# Shaping a nanobody against the antirestriction protein YubI

The target is YubI, a bacterial antirestriction protein, and the binder is a 113-residue nanobody.

Target sequence, possibly a single domain: MYHARQTMLNVEESDRLSFLPDLFGNDFLAGEMQVYALAEKHITDYCGGFWHFIRIPEGGGYMMPDGDRFHLTNPDNWFDRSVSADAAGVIITALAINRRIWLHHERGDAALIRHLMLRESQLWNFIDSHDECAAIYAALD

Starting nanobody: QVQLVESGGGLVQPGRSLRLSCAASGYDLGHSYQAWYRQAPGKQRELVASIYGRIRKNYADSVKGRFTISRDNGKNTVYLQMNSLKPEDTAVYYCNVGFSLYWGQGTQVTVSS

Predicted structure:
């Protein structure tokens, strides 16, 4: 019998073993923690929970919080809206990749910076076609 | 293999405008980080303007309202429109892409009467 847990274990088990290193390179433990820290900072009712790993067909991907909708705030650009879990995941992952690039720029790891910049580019191209692209861009200002 | 070609610098009178261009080859600018820095003689290199993503732009306080950074992905080129130029803007201007990874050769901007 097929059910959602079996589908997640098949993709997530083999895919989760490689997903985070594919996204964040050898920085993946810190990258994952950055995502959780940013979720706690920007999602007003964040209470933890499961995170899905979503691959983008053209390469790269994002982490997505389990749920339906999330209320995100960003005081730096006055963003204050509810968005889908998918849009929330895209926003938080984009912010995380950017912060990891900036940190490694200061540390001089050119290979890791080049990798993270590729993942960032792939995510931004995905945002351009997203149904919620206006909200995502408003959040990332 | 990555090349950044800066152009548009020169000698101009105060109050005039210049447009700097930085054409990239071997590297797709996309929505990644690009910036213009400048360095005057005897001073440290300073950030002038940056663009990240589609809409995030930052400017040094000294150029805010006078300079505009933009990007044309079709031409793989980043621009700096410099209006109301002052003698204090005299410097070598550098295009920077990929954070610290790639730098142009610099283009001289001189503002004097």
């Amino acid at each position: 019998m097929y059910h959602a847990r079996q589908t997640m274990l098949n993709v997530e088990e083999s895919d989760r073993l490689s997903f985070l290193p594919d996204l964040f390179g050898n920085d993946f433990l810190a990258g994952e923690m950055q995502v959780y820290a940013l979720a706690e900072k920007h999602i007003t009712d964040y209470c933890g929970g499961f995170w899905h790993f979503i691959r983008i067909p053209e390469g790269g991907g994002y982490m997505m919080p389990d749920g339906d909708r999330f209320h995100l705030t960003n005081p730096d650009n006055w963003f204050d809206r509810s968005v889908s879990a998918d849009a929330a995941g895209v926003i938080i992952t984009a912010l995380a990749i950017n912060r990891r690039i900036w940190l490694h720029h200061e540390r001089g790891d050119a290979a890791l910076i080049r990798h993270l910049m590729l993942r960032e580019s792939q995510l931004w191209n995905f945002i351009d076609s997203h149904d919620e692209c206006a909200a995502i861009y408003a959040a990332l200002d | 293999q990555v090349q950044l070609v800066e152009s548009g610098g020169g000698l101009v009178q105060p109050g005039r405008s210049l447009r700097l261009s930085c054409a990239a080859s071997g590297y797709d600018l996309g929505h990644s980080y690009q910036a213009w820095y400048r360095q005057a003689p005897g001073k440290q290199r300073e950030l002038v303007a940056s663009i990240y993503g589609r809409i995030r732009k930052n400017y040094a306080d000294s150029v805010k309202g006078r300079f505009t950074i933009s990007r044309d992905n079709g031409k793989n080129t980043v621009y700096l429109q410099m209006n109301s130029l002052k003698p204090e803007d005299t410097a070598v201007y550098y295009c920077n892409v990929g954070f610290s990874l790639y730098w142009g050769q610099g283009t001289q901007v001189t503002v004097s009467s």

The site is mostly helical, including target residues Asn98, Trp102, His105, Ile113, Met117, Glu120, Trp124 and Tyr137, with Asp76 and Asp141 in loops. Numbering runs sequentially along each chain, with no antibody scheme.

All structures and all effects on binding here are computed, not measured. Each step mutates the template, meaning the best design so far.

## Step 1: Arg56→Tyr/Gly98→Leu

The starting nanobody has no reliable placement on YubI, so its contacts are unknown. What do tyrosine in its CDR2 loop and leucine in CDR3 do?

Result: Predicted affinity falls. The placement stays uncertain, and neither mutation can be singled out.

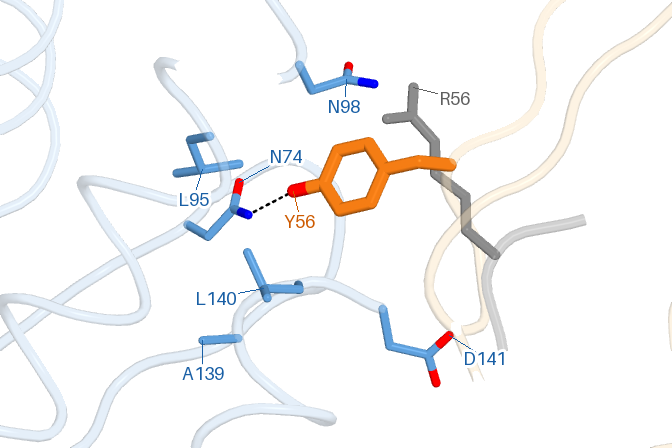
Arg56→Tyr, with the old side chain gray, the new one orange, and target residues including Asn98, Leu140 and Asp141 blue. Throughout, dashed lines are the polar contacts of just the one model drawn; the discussion ignores those that don't recur across predictions.

## Step 2: Arg54→Phe

What if CDR2's Arg54, with no known partner, trades its charge for an aromatic ring?

Result: The modelled interaction gets weaker, with no dependable contacts to explain why.

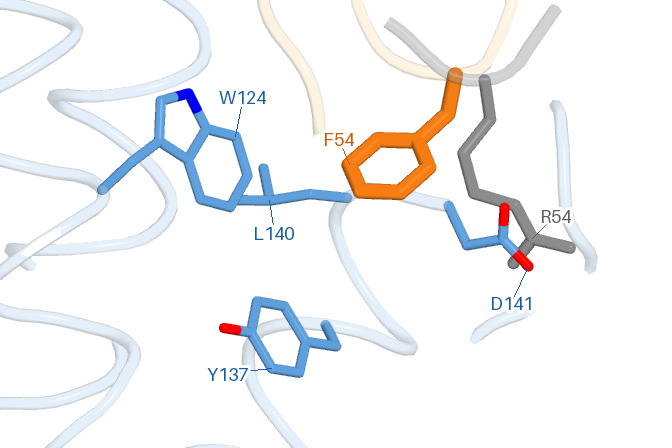
Arg54→Phe near target Trp124, Tyr137 and Asp141, with the old binder overlaid on the new pose.

## Step 3: Ser100→Gln

Ser100 in CDR3 also lacks defined contacts. How does a longer polar side chain fare?

Result: It is expected to hurt binding, and the complex remains unresolved.

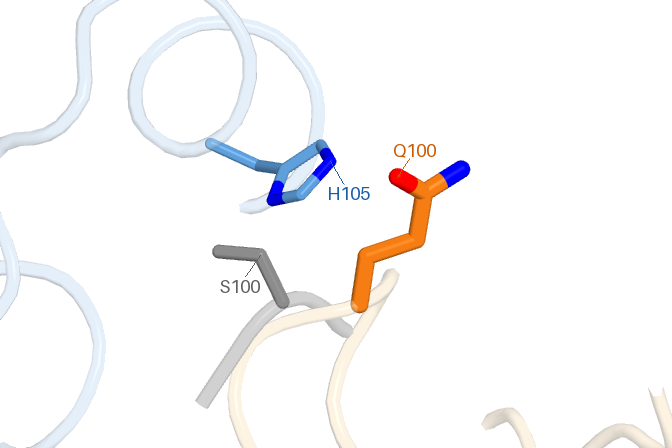
Ser100→Gln beside target His105.

## Step 4: Tyr52→Lys

What happens when a flexible, positive lysine replaces CDR2's Tyr52, whose partners are unknown?

Result: Predicted affinity drops. The ring may matter, but no trustworthy structure shows how.

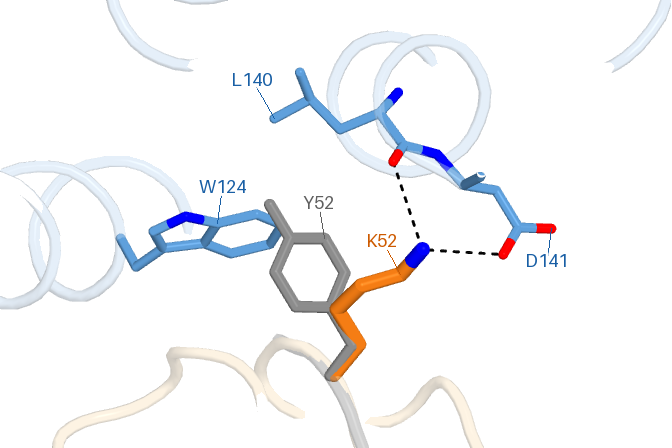
Tyr52→Lys near target Trp124, Leu140 and Asp141, with the old binder overlaid on the new pose.

## Step 5: Phe99→His

Phe99 in CDR3 is likewise unplaced. What does a smaller, more polar ring do?

Result: Modelled binding weakens for no visible structural reason. The starting design remains the template.

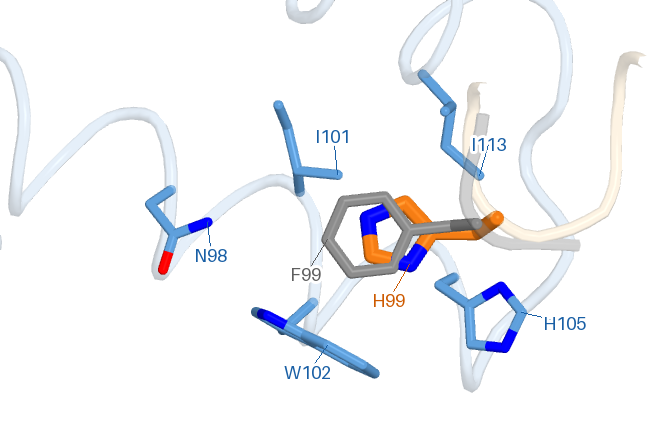
Phe99→His among target Ile101, Trp102 and His105.

## Step 6: Ser100→Gly

What if Ser100, still without defined contacts, loses its side chain altogether?

Result: Predicted affinity rises, and this becomes the template. The nanobody now has a credible pose, in which Gly100 just grazes target His105. Since glutamine fares worse here, small size or backbone freedom probably helps CDR3 settle.

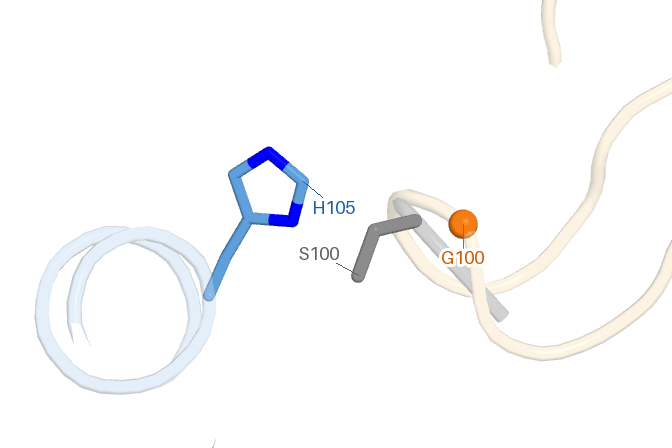
Ser100→Gly beside target His105.

## Step 7: Tyr33→Trp

Tyr33 in CDR1 rests against target Trp102. How does a larger ring system fare?

Result: The modelled interaction gets weaker and the pose becomes uncertain, leaving the cause unclear.

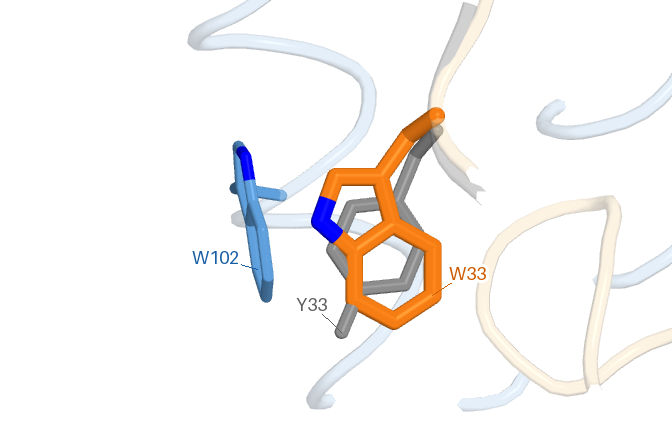
Tyr33→Trp beside target Trp102.

## Step 8: His31→Trp/Arg56→Asn

CDR1's His31 lies against target Trp124, while CDR2's Arg56 hydrogen-bonds to the backbone of target Asp141. What follows from enlarging one and shortening the other?

Result: Predicted affinity falls sharply, and no reliable pose survives. Crowding at 31 or lost reach at 56 could be responsible.

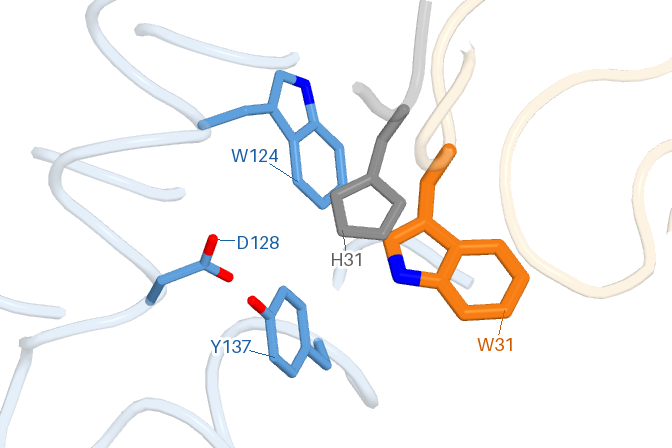
His31→Trp near target Trp124, Asp128 and Tyr137.

## Step 9: Arg54→His

In this template, Arg54 leans on target Tyr137 and forms a salt bridge with Asp141. What does histidine do there?

Result: It is expected to hurt greatly, and the placement becomes doubtful. Histidine and phenylalanine both lack arginine's reach and dependable charge, which suggests the salt bridge matters.

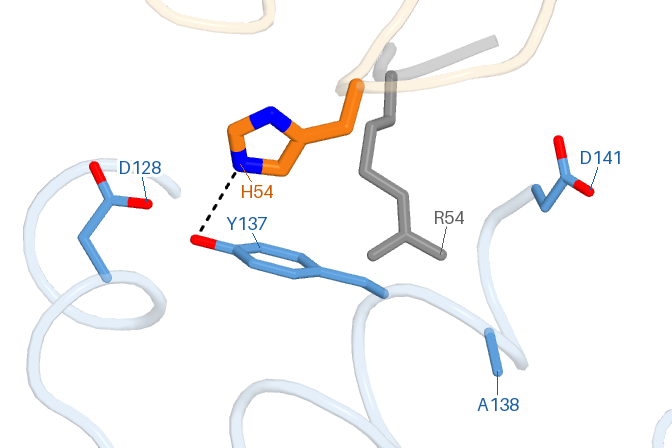
Arg54→His near target Tyr137 and Asp141.

## Step 10: Arg56→Asn

What happens when Arg56, hydrogen-bonded to the backbone of target Asp141, becomes asparagine on its own?

Result: The modelled interaction gets far weaker, with no settled pose. This mutation could therefore account for step 8, leaving Trp31's effect unknown. With tyrosine also unfavorable in step 1's pair, a long, positive side chain seems to suit this acidic end of the target.

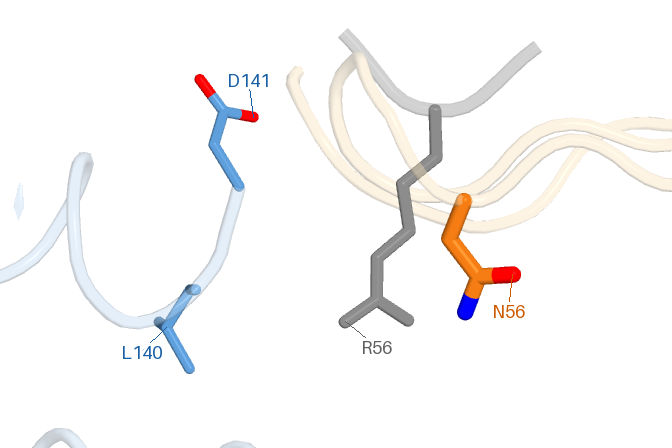
Arg56→Asn near target Leu140 and Asp141.

## Step 11: Tyr27→Glu/Ile55→Val

CDR1's Tyr27 contacts target Met117, and CDR2's Ile55 touches target Asp141. How do an acid and a smaller branched residue fare?

Result: Predicted affinity drops steeply, and the pose is no longer dependable. Glutamate is plausibly a poor partner for nonpolar methionine, but the two mutations are not separated.

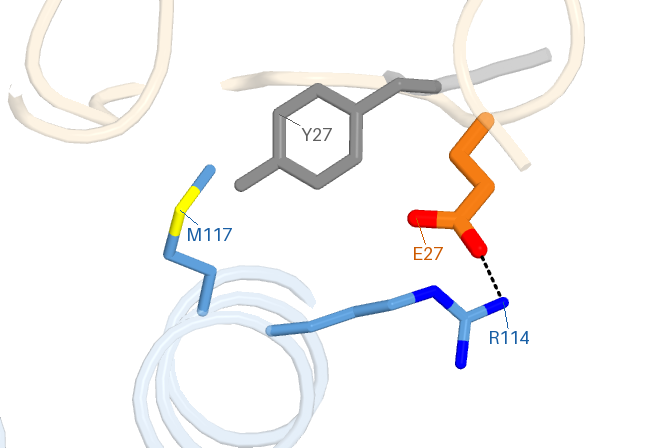
Tyr27→Glu near target Arg114 and Met117.

## Step 12: Leu101→Gln

Leu101 in CDR3 nestles against target Ala110, Ile113 and Arg114. What does a polar residue of similar size do?

Result: Modelled binding is much weaker, and the new contacts are uncertain. An amide probably suits this largely nonpolar patch poorly.

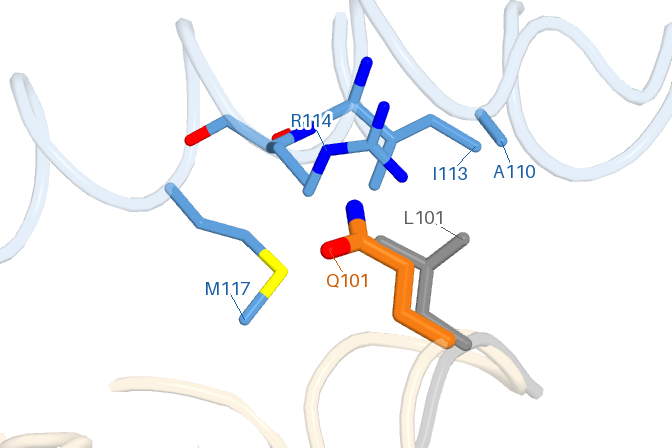
Leu101→Gln near target Ala110, Ile113 and Arg114, with the variant overlaid on the earlier pose.

## Step 13: Phe99→Tyr

The nanobody's Phe99 sits against target Ile101, Trp102 and His105, with a backbone hydrogen bond to His105. What does adding a hydroxyl do?

Result: Predicted affinity rises greatly, and Tyr99 joins the template. It hydrogen-bonds to target Asn98 and Glu120, packs against Ile101, Trp102 and Met117, and keeps the backbone bond. Nanobody Tyr52 also gains contact with target Trp124. Tyrosine at 99 likely works by reaching polar partners while preserving ring packing.

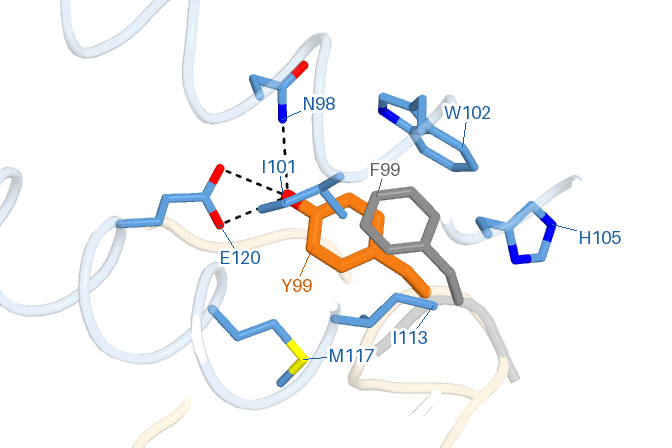
Phe99→Tyr among target Asn98, Ile101, Trp102, Met117 and Glu120.

## Step 14: Gly53→Ala/Tyr99→Asn

CDR2's Gly53 brushes target Trp124, while Tyr99 makes the contacts just described. What if the first gains a methyl and the second becomes a short amide?

Result: The modelled interaction gets far weaker and loses its defined pose. Asparagine probably cannot match tyrosine's reach or packing, though Ala53 may contribute.

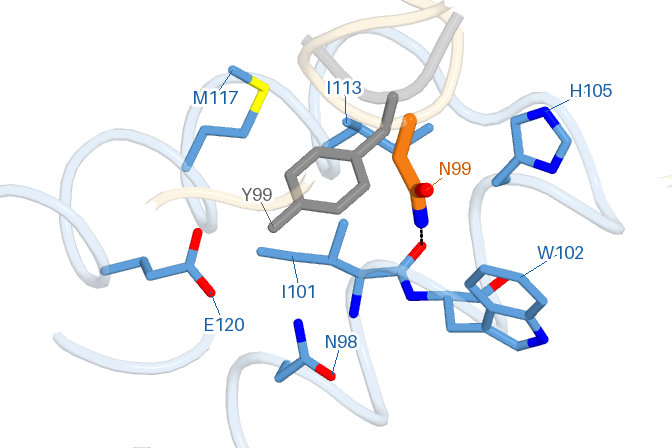
Tyr99→Asn among target Asn98, Trp102 and Glu120.

## Step 15: Tyr33→Trp/Ile55→Arg

Nanobody Tyr33 and Ile55 touch target Trp102 and Asp141, respectively. How do a larger ring and a positive charge fare together?

Result: The modelled interaction gets stronger, and both mutations enter the template. Trp33 stays against Trp102, and Arg55 adds a salt bridge to its contact with Asp141. Target Glu120 now hydrogen-bonds to nanobody Ser32 and parts from Tyr52, while nanobody His31 loses its hydrogen bond to target Asp128.

The salt bridge is a plausible cause, since Trp33 alone is unfavorable in step 7. That template lacks Tyr99, however, so neither mutation can take the credit.

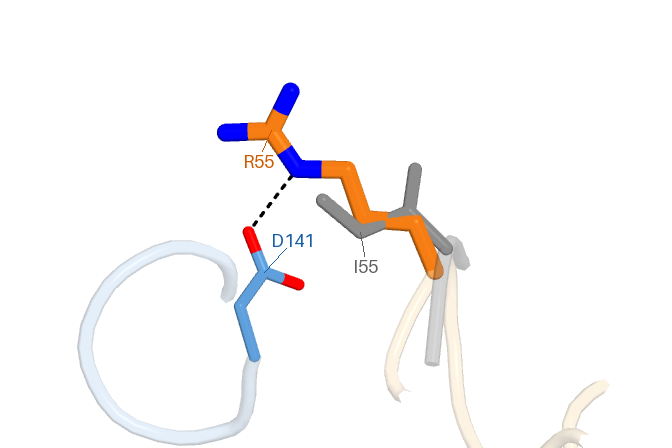
Ile55→Arg beside target Asp141.

## Step 16: Ser32→Gln

Ser32 in CDR1 hydrogen-bonds to target Glu120. What does a longer side chain do?

Result: Predicted affinity is about unchanged, and the template keeps serine. Gln32 bonds to target Glu120 and the Met117 backbone, and touches Ser121. Nanobody His31 and Tyr52 regain their lost contacts, while Tyr99 stops packing against Glu120. The added contacts bring no evident gain, perhaps because ordering a flexible side chain has a cost.

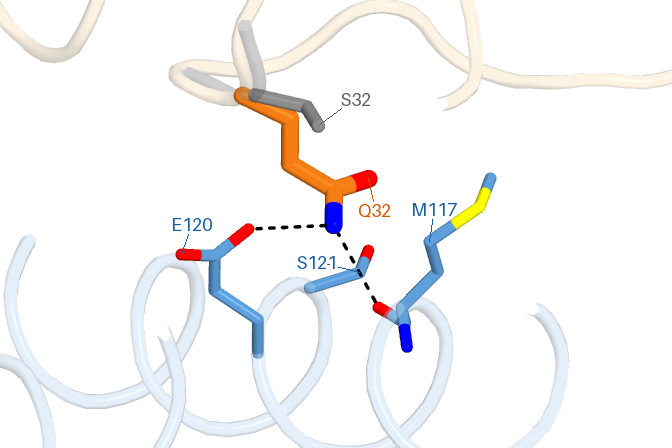
Ser32→Gln near target Met117, Glu120 and Ser121.

## Step 17: Leu101→Glu

Nanobody Leu101 now rests on target Ala110 and Ile113, near Arg114. What does a negative charge do here?

Result: Predicted affinity falls sharply. Glu101 forms a salt bridge with Arg114 but gives up the nonpolar packing. Nanobody His31 and Tyr52 recover contacts with target Asp128 and Glu120, respectively, and nanobody Ser32 loses its bond. Together with step 12, this suggests that hydrophobic packing matters more here than charge pairing.

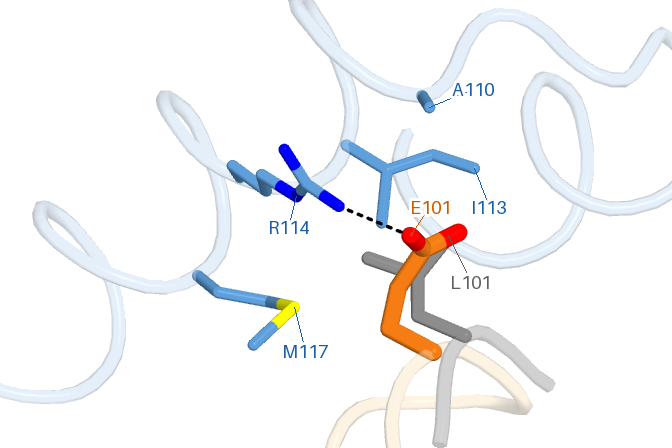
Leu101→Glu near target Ala110, Ile113 and Arg114.

## The overall best design

The best design comes from step 15 and carries Tyr33→Trp/Ile55→Arg/Phe99→Tyr/Ser100→Gly. Its interface is confidently modelled, and its predicted binding is far stronger than the starting nanobody's.

Final sequence: QVQLVESGGGLVQPGRSLRLSCAASGYDLGHSWQAWYRQAPGKQRELVASIYGRRRKNYADSVKGRFTISRDNGKNTVYLQMNSLKPEDTAVYYCNVGYGLYWGQGTQVTVSS

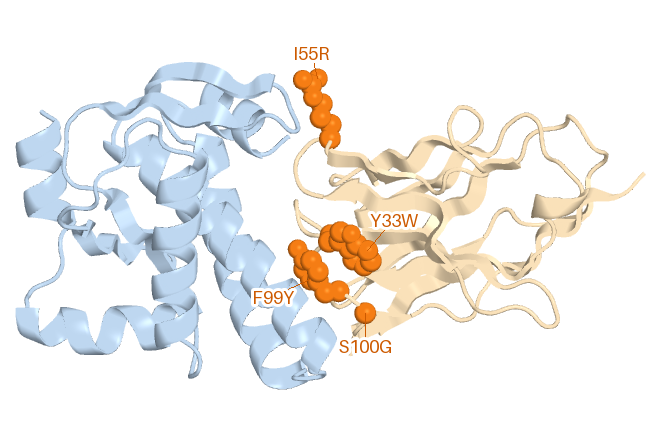
The final complex, with the target pale blue, the binder pale orange and the mutated side chains as orange spheres.

## What does YubI want from a binder?

In CDR3, the predictions favor tyrosine at 99, packing against target Ile101, Trp102 and Met117 while bonding to Asn98 and Glu120. They also favor glycine at 100 and a hydrophobic leucine at 101, facing target Ala110 and Ile113.

In CDR2, they favor arginines at 54 and 56 around target Asp141, and tyrosine at 52 against target Trp124. Arg55 and CDR1's Trp33 are supported only as a pair. Elsewhere in CDR1, Tyr27 and His31 cover target Met117 and Trp124, though neither is tested alone, and position 32 accepts serine or glutamine.

The predictions argue against polar or acidic residues at 101, glutamine at 100, smaller polar residues at 99, lysine at 52, and removing the positive charge at 54 or 56.